Designing a minibinder for a barstar family protein

The target is a barstar family protein from an unclassified Microcella, possibly one domain of it: MHLLPPDEVRLVRGAQCKTRAGLFNEFSAALQFPWYFGHNWDAFDECLHDVGEWMIEAKSLTVVISESSMLLTDEESESEFHVFTRIMRRVVRFDAAESEWLGQNFAHFVPLSLVLIESADKIEGVSNRWTSSGP

The starting minibinder: MKKKKKLTKKERERAERELLEASAEVMRMLSNGESREKIKEKLKKIRKLASMLDDSGIYILSYDPQ

The predicted pose of the binder on its target:
Amino acid sequence: MHLLPPDEVRLVRGAQCKTRAGLFNEFSAALQFPWYFGHNWDAFDECLHDVGEWMIEAKSLTVVISESSMLLTDEESESEFHVFTRIMRRVVRFDAAESEWLGQNFAHFVPLSLVLIESADKIEGVSNRWTSSGP
Amino acid sequence: MKKKKKLTKKERERAERELLEASAEVMRMLSNGESREKIKEKLKKIRKLASMLDDSGIYILSYDPQ
């Protein structure tokens, strides 16, 4: 008999992420970012890459974002969304080889997957925003 | 060393369909104010199905808000 390793799944409510501040608060709460999380994109990026520091038993993490069309829609410019998507693409492609190259060990590496959920009448807009945020 | 399991086309289509259904249920549960415990159970199903699809790491899923 063998046990499947525990996998983590966390819900981020897109409706709470209309602004940058809201997004940082929602992700921090959902993913239990450490107390020293500075509320800026560089800190966000590092915390996402480092979730294995506090999710010590997790073999993987899936982040599910509900109402994904609402992400950063109250920000003045689309540039905040472009930074967010660039970070997320980097994080989901971050692998064990990159972790080892940066001096981390395999016990701290937790691969991350992202699931974006939205209603059928809004999903084309979500897909277009993510595509236009390129590459 | 775990052996990667490859899905048939029909298995992939079924998993994607179940993801759509699970996503719709999560949104309904949130709208109805259902407990965090019940929502968490459905999120685990989404995670399981998403991990079976393991190709891009970013999945864009729609649901019918009927």
């Amino acid at each position: 008999m063998h046990l499947l390793p525990p996998d983590e799944v966390r819900l981020v409510r897109g409706a709470q992420c209309k602004t940058r501040a809201g997004l940082f608060n929602e992700f921090s709460a959902a993913l239990q970012f450490p107390w020293y999380f500075g509320h800026n994109w560089d800190a966000f990026d590092e915390c996402l890459h480092d979730v294995g520091e506090w999710m010590i038993e997790a073999k993987s993490l899936t982040v599910v974002i509900s109402e994904s069309s609402m992400l950063l829609t109250d920000e003045e410019s689309e540039s905040e969304f472009h930074v967010f998507t660039r970070i997320m693409r980097r994080v989901v492609r971050f692998d064990a080889a990159e972790s080892e190259w940066l001096g981390q060990n395999f016990a701290h590496f937790v691969p991350l997957s992202l699931v974006l959920i939205e209603s059928a009448d809004k999903i084309e807009g979500v897909s277009n925003r993510w595509t236009s945020s390129g590459p | 060393m775990k052996k990667k399991k490859k899905l048939t086309k029909k298995e992939r289509e079924r998993a994607e369909r179940e993801l759509l259904e699970a996503s719709a249920e999560v949104m309904r549960m949130l709208s109805n104010g259902e407990s965090r415990e019940k929502i968490k159970e459905k999120l685990k199903k989404i995670r399981k199905l998403a991990s079976m699809l393991d190709d891009s790491g970013i999945y864009i899923l729609s649901y019918d808000p009927q």

All structures and binding effects here are model predictions, and experiments might show something different.

1. Q: What does Gly57Arg/Pro65Asn do to the binder? A: Predicted binding is weaker, so the starting design remains the running best. Both mutations sit in loops flanking the binder's strand, where Gly57 makes a backbone hydrogen bond with target Leu114 and Pro65 rests against target Ser119. The variant cannot be placed reliably, so its new contacts are unknown. Glycine allows unusual backbone angles and proline restricts them, and either property may help position the strand.

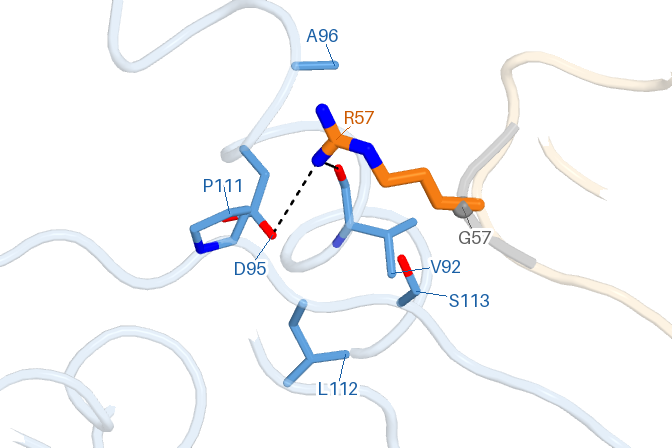
Gly57Arg near target Val92, Leu112 and Ser113, with the old side chain in gray, the new one in orange and target residues in blue. Dashes in these pictures mark polar contacts in a single prediction; the text follows the consensus of the predictions, so the two can differ.

2. Q: How does Leu43Arg/Tyr59Asn/Leu61Pro fare? A: It is predicted to be damaging and is dropped. In the binder's second helix, Leu43 meets a hydrophobic patch of target Val9, Leu11 and Val64, an awkward setting for a charge. Binder Tyr59 and Leu61 pair backbone to backbone with target Leu114, Leu116 and Glu118. No dependable pose emerges, but proline lacks an amide hydrogen and would probably interrupt that pairing.

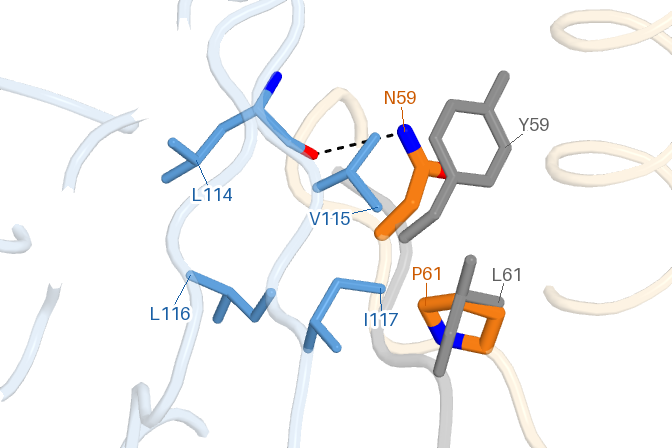
Leu61Pro and Tyr59Asn beside target Leu114, Val115, Leu116 and Ile117.

3. Q: What comes of Arg47Tyr/Tyr59Asp/Leu61Asn/Tyr63Asn? A: Predicted binding is much weaker, and the starting design stays. Tyrosine cannot keep the salt bridge between binder Arg47 and target Asp7. The strand also gives up Leu61, which lies against target Val115, and Tyr63, which covers target Ile117 through Ser119. The new arrangement is uncertain, though aspartate and asparagine are generally poor strand formers and may loosen this segment.

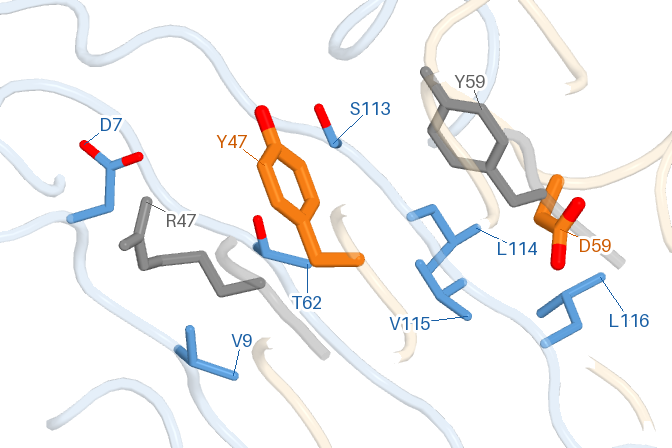
Arg47Tyr and Tyr59Asp with target Asp7, Thr62, Leu114 and Leu116.

4. Q: What about Ser62Lys/Tyr63Lys/Pro65Arg? A: The modelled interface deteriorates, and nothing is kept. Binder Ser62 fits against target Ala120 and Ile123, while binder Tyr63 and Pro65 both contact target Ser119. Long, positively charged side chains may fit poorly at this end of the strand, although there is no trustworthy pose to confirm it.

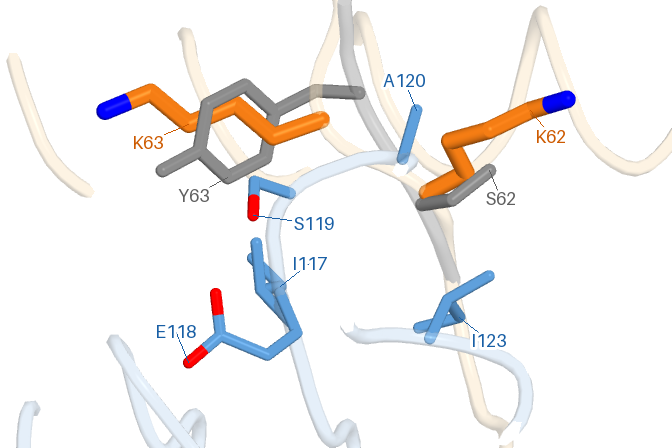
Tyr63Lys and Ser62Lys near target Ile117, Ser119, Ala120 and Ile123.

5. Q: How does the binder respond to Leu43Arg/Tyr59Ile/Ile60Gln/Ser62Tyr? A: These mutations are predicted to be damaging, leaving the running best as it was. Binder Ile60 normally nestles against target Leu116 and Ile123. Glutamine there and arginine at position 43 would each put a polar group against a hydrophobic surface. That is a plausible cost, but the variant's placement is unresolved and the four effects cannot be separated.

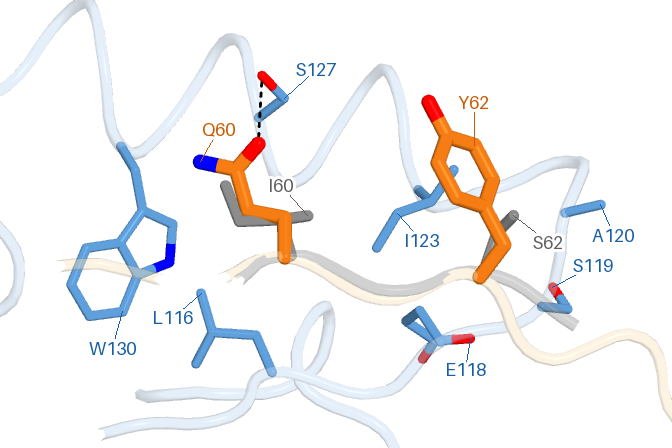
Ser62Tyr and Ile60Gln with target Leu116, Ala120, Ile123 and Trp130.

6. Q: What is the effect of Leu43Lys/Ile46Thr/Leu61Ser? A: Weaker predicted binding rules this set out. Binder Ile46, from the helix, and Leu61, from the strand, converge on target Val115, while binder Leu43 covers the patch around target Val64. Every replacement is more polar. The complex is too uncertain to read, but a loss of hydrophobic packing is a reasonable inference.

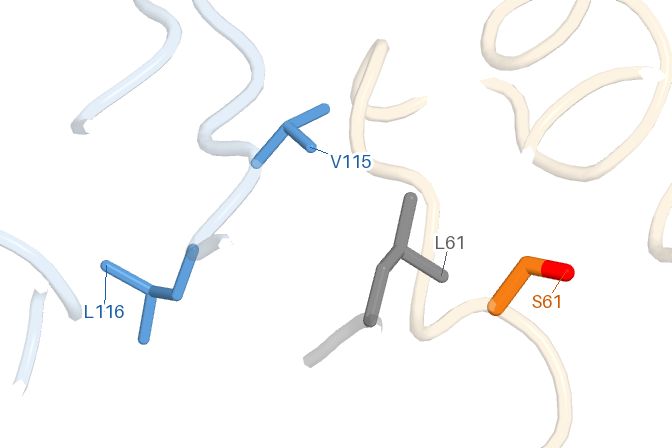
Leu61Ser, overlaid on the earlier design's pose, beside target Val115 and Leu116.

7. Q: Where does Leu43Tyr/Arg47Thr/Ser56Ile/Ser62Arg lead? A: The modelled interface deteriorates, so the starting design carries on. Threonine removes the charge that pairs binder Arg47 with target Asp7, and arginine adds bulk where binder Ser62 meets target Ala120 and Ile123. The binder's loop residue Ser56 only grazes target Val92, so it has little contact to lose. Without a reliable new pose, the cause stays open.

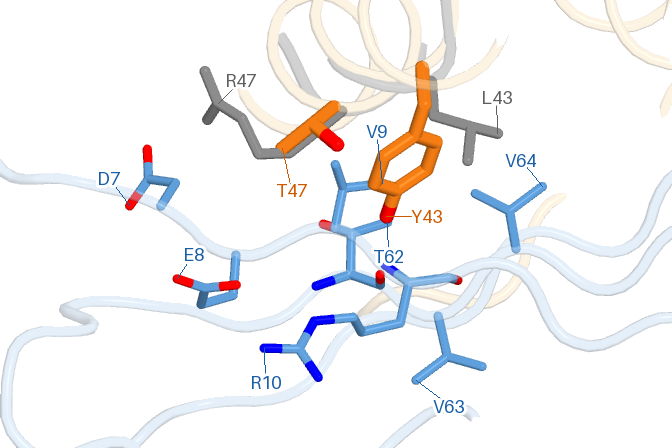
Leu43Tyr and Arg47Thr, overlaid on the earlier design's pose, near target Asp7, Val9, Thr62 and Val64.

8. Q: What happens with Leu43Glu/Tyr59Phe/Ser62Thr/Tyr63Phe? A: The combination is predicted to be damaging and is set aside. The strand mutations are conservative and could in principle preserve its backbone pairing. Glutamate at binder position 43 is more drastic, bringing a negative charge toward target Val9, Leu11 and Val64. It is a suspect on chemical grounds only, since the variant has no well-defined position on the target.

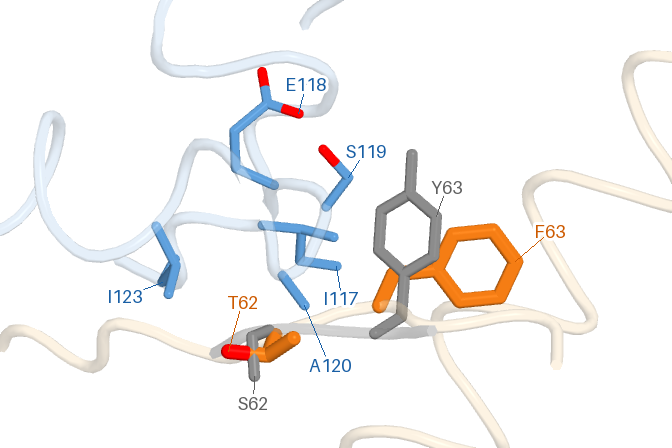
Tyr63Phe and Ser62Thr alongside target Ile117, Glu118, Ala120 and Ile123.

9. Q: How does Leu43Ile/Gly57Ala compare with the running best? A: Its predicted binding is weaker, and neither mutation is kept. Isoleucine remains hydrophobic but branches nearer the backbone, which could alter the fit at target Val64. Alanine restricts the binder loop where it bonds to target Leu114. The new contacts cannot be determined, so either or both could be responsible.

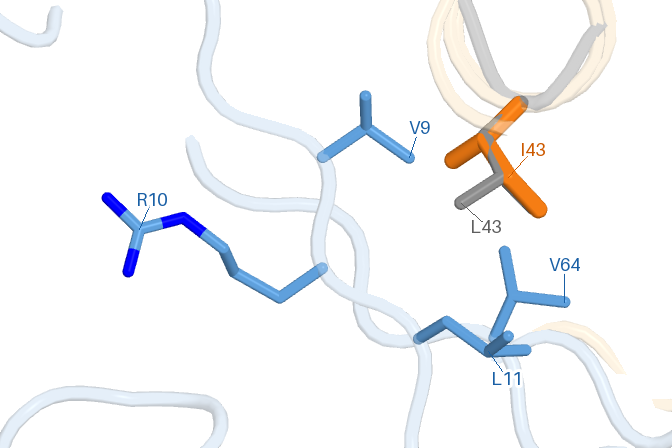
Leu43Ile, overlaid on the earlier design's pose, with target Val9, Leu11 and Val64.

10. Q: What follows from Ile58Pro/Leu61Ile? A: The modelled interface deteriorates, and the running best is unchanged. Binder Ile58 begins the strand by contacting target Arg89, Val92 and Leu114. Proline would offer less side chain and could distort the backbone just where it pairs with the target. Leu61Ile looks milder, though it is not tested alone and the variant's pose is unreliable.

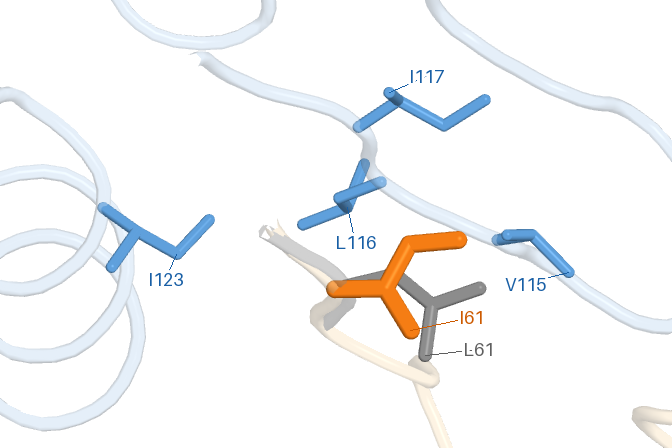
Leu61Ile near target Val115, Leu116, Ile117 and Ile123.

11. Q: And Met27His/Ser62Leu? A: This pair is predicted to be damaging and is discarded. Met27 reaches from the binder's first helix to target Ser66, Glu67 and Ile117. A rigid, polar histidine ring may follow that surface less well than flexible methionine, and leucine may crowd target Ala120 and Ile123. Both ideas remain guesses, as no clear binding arrangement emerges.

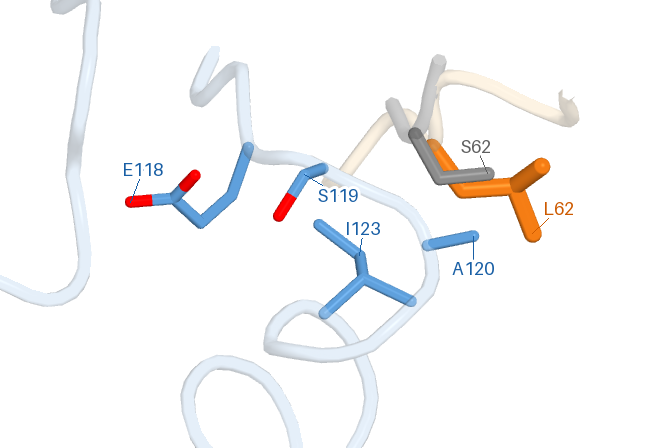
Ser62Leu beside target Glu118, Ser119, Ala120 and Ile123.

12. Q: What does Leu43Phe/Ile60Phe/Leu61Val/Ser62Gly do? A: Predicted binding is much stronger, and this becomes the running best. Binder Phe60 keeps isoleucine's contacts with target Leu116 and Ile123 and extends to Val126, Ser127 and Trp130 on a target helix. Binder Val61, a good strand former, preserves the backbone pairing and adds target Ile117, while Gly62 only skims the surface. Binder Phe43 retains just Val64 of its target patch, and binder Leu30 loses target Leu11. At target Asp7, binder Lys44 gains a hydrogen bond to the backbone as Arg47 loses its salt bridge. The broader reach of Phe60 is an appealing explanation, but no mutation is isolated.

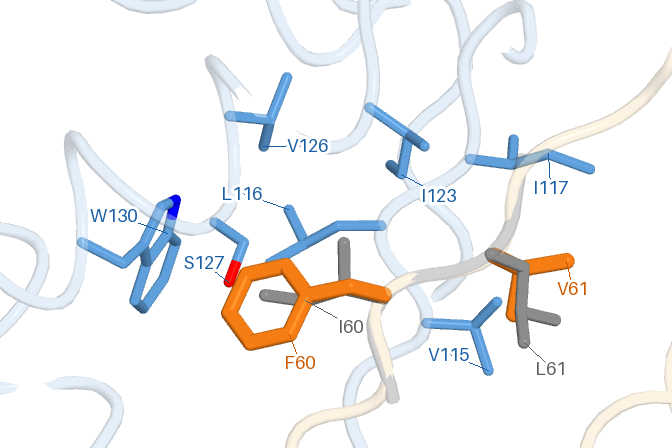
Leu61Val and Ile60Phe with target Leu116, Ile117, Ile123, Val126 and Trp130.

13. Q: How does Arg14Glu/Phe43Leu/Lys44Tyr fare? A: The modelled interface improves greatly, so all three mutations carry forward. Restored binder Leu43 touches target Val9 and Leu11 as well as Val64, suggesting that leucine suits this patch better than phenylalanine. Binder Tyr44 keeps lysine's hydrogen bond to the backbone of target Asp7 and its contact with Val9. On the binder's first helix, Ser23 picks up target Ile117 and Met27 picks up target Ser66 and Glu67, although binder Arg47 and Val61 lose target Val115. Binder position 14 has no steady contact before or after, so the contacts cannot explain any part it plays.

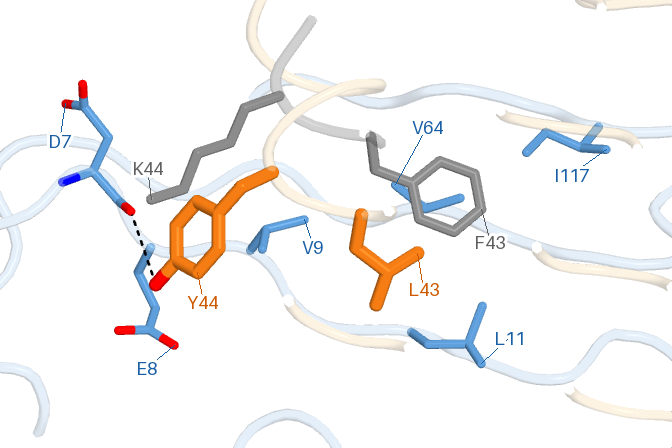
Phe43Leu and Lys44Tyr near target Asp7, Val9, Leu11 and Val64.

14. Q: What is the result of Lys40Leu/Ile46Val/Gly62Tyr? A: It is predicted to be highly damaging, and the round 13 design stays. Leucine at binder position 40 still touches target Val9 and removes a like charge near Arg10, but forfeits the salt bridge to target Glu8. The shorter binder Val46 no longer holds target Val115, and binder Met27 loses target Glu67. Binder Tyr62 gains contact with target Ala120 and Ile123, and binder Val61 regains target Val115, but these additions apparently fail to offset the losses.

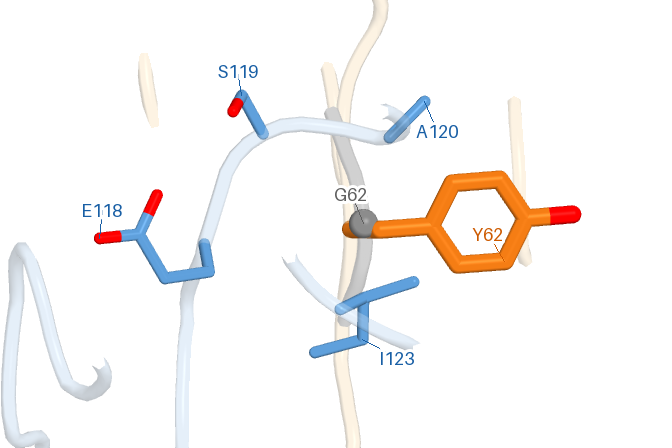
Gly62Tyr alongside target Glu118, Ser119, Ala120 and Ile123.

15. Q: What about Lys2Gln/Lys40Ser/Leu43Tyr/Gly62Asp? A: Predicted binding is far weaker, so none of these is adopted. Binder Lys2 has no regular partner, but replacing Lys40 again removes the charge that pairs with target Glu8. Tyrosine may fit the patch at target Val64 poorly, and aspartate would put a charge near hydrophobic target Ile123. These are inferences from the old contacts, because the variant cannot be positioned with confidence.

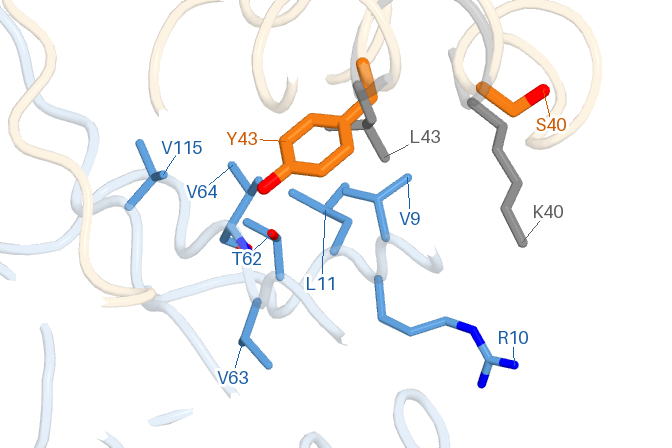
Leu43Tyr and Lys40Ser, overlaid on the earlier design's pose, with target Val9, Arg10, Leu11 and Val64.

16. Q: What happens with Arg47Ala/Ser51Tyr? A: The pair is predicted to be advantageous and joins the running best. Binder Ser51, in the second helix, has no steady partner, whereas tyrosine there lies along target Leu3, Leu4, Pro5 and Pro6, a nonpolar loop well suited to an aromatic ring. Binder Ala47 gives up the salt bridge to target Asp7, present again in the round 13 design, but keeps target Thr62 and adds Pro6 and Val9. Binder Tyr44 shifts its hydrogen bond to the backbone of target Pro6, binder Ile46 gains target Ile117, and binder Leu43 loses target Val9. Alanine may make room for the loop while tyrosine holds it, though neither is tested alone.

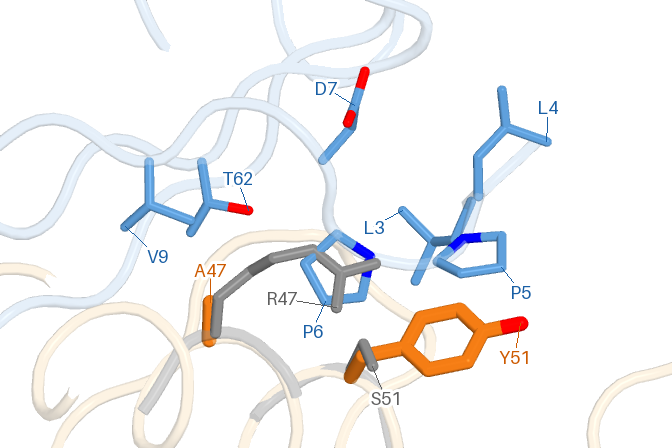
Arg47Ala and Ser51Tyr beside target Leu3, Leu4, Pro5, Pro6 and Thr62.

17. Q: How does the binder respond to Lys40Leu/Ala47Tyr/Asp54Ala/Phe60Ser? A: The modelled interface deteriorates sharply, and the set is dropped. In the running best, binder Lys40 and Asp54 merely brush target Val9 and Leu3, respectively. The other mutations look more costly: serine removes the ring spanning target Leu116 and Trp130, and tyrosine adds bulk where alanine sits against target Pro6. No reliable pose is available to check either idea.

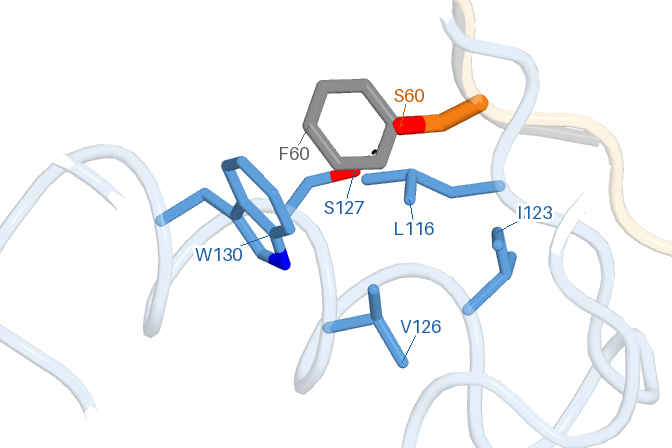
Phe60Ser with target Leu116, Ile123, Val126, Ser127 and Trp130.

18. Q: What comes of Asp55Ile/Ser56Val/Gly57Leu/Phe60Val? A: Much weaker predicted binding leaves the running best unchanged. Binder Val60 reaches only target Leu116, losing phenylalanine's hold on the target helix. Binder Leu57 lacks glycine's backbone hydrogen bond to target Leu114, and neighboring Ile58 loses target Val92. The more hydrophobic binder loop offers little in return, as Ile55 only grazes target Leu3 and Val56 finds no steady partner.

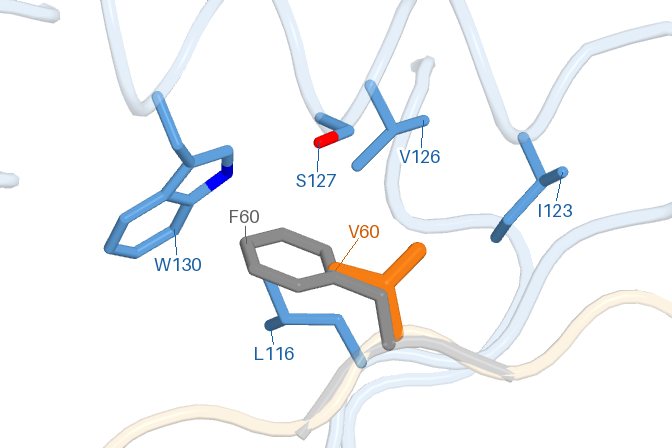
Phe60Val near target Leu116, Ile123, Val126, Ser127 and Trp130.

The best design overall comes from round 16 and carries Arg14Glu/Lys44Tyr/Arg47Ala/Ser51Tyr/Ile60Phe/Leu61Val/Ser62Gly. Its interface is modelled with confidence, and its predicted binding is much stronger than the starting design's.

Its sequence: MKKKKKLTKKEREEAERELLEASAEVMRMLSNGESREKIKEKLYKIAKLAYMLDDSGIYFVGYDPQ

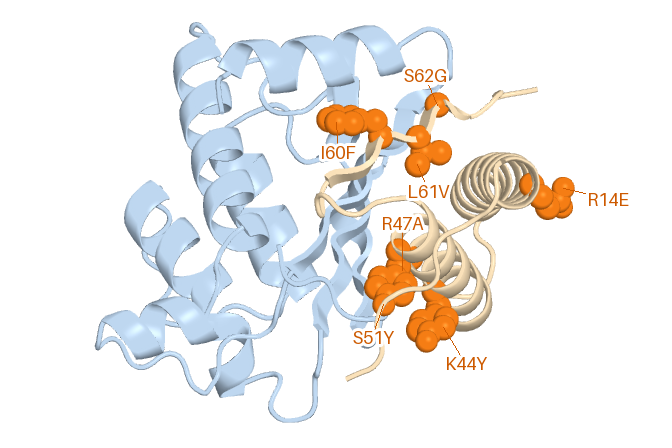
The whole final complex, with the target in pale blue, the binder in pale orange and side chains that differ from the start as orange spheres.

The predictions favor a binder whose positions 57, 59, 61 and 63 pair backbone to backbone with target Leu114, Leu116, Glu118 and Ala120. Along that binder segment, they favor glycine at 57, hydrophobic side chains at 58 and 61, tyrosine at 63, and a phenylalanine at 60 large enough to reach the target helix from Ile123 to Trp130. Binder position 62 appears best kept small, since every variant with something larger than serine there fares worse.

On the binder's helices, the predictions favor methionine at 27 against target Ser66 and Glu67, leucine at 43 against target Leu11 and Val64, and isoleucine at 46 against the target strand. Binder Tyr44, Ala47 and Tyr51 together engage the target's N-terminal loop around Pro6, with a small side chain between two aromatic ones.

They disfavor charge at binder position 43, small or polar side chains at 60, and proline or other poor strand formers at 58, 59, 61 and 63. Because every round changes several residues, these preferences are inferred from combinations. Taken together, they point to an intact paired strand with well-fitted hydrophobic and aromatic side chains on both sides of it.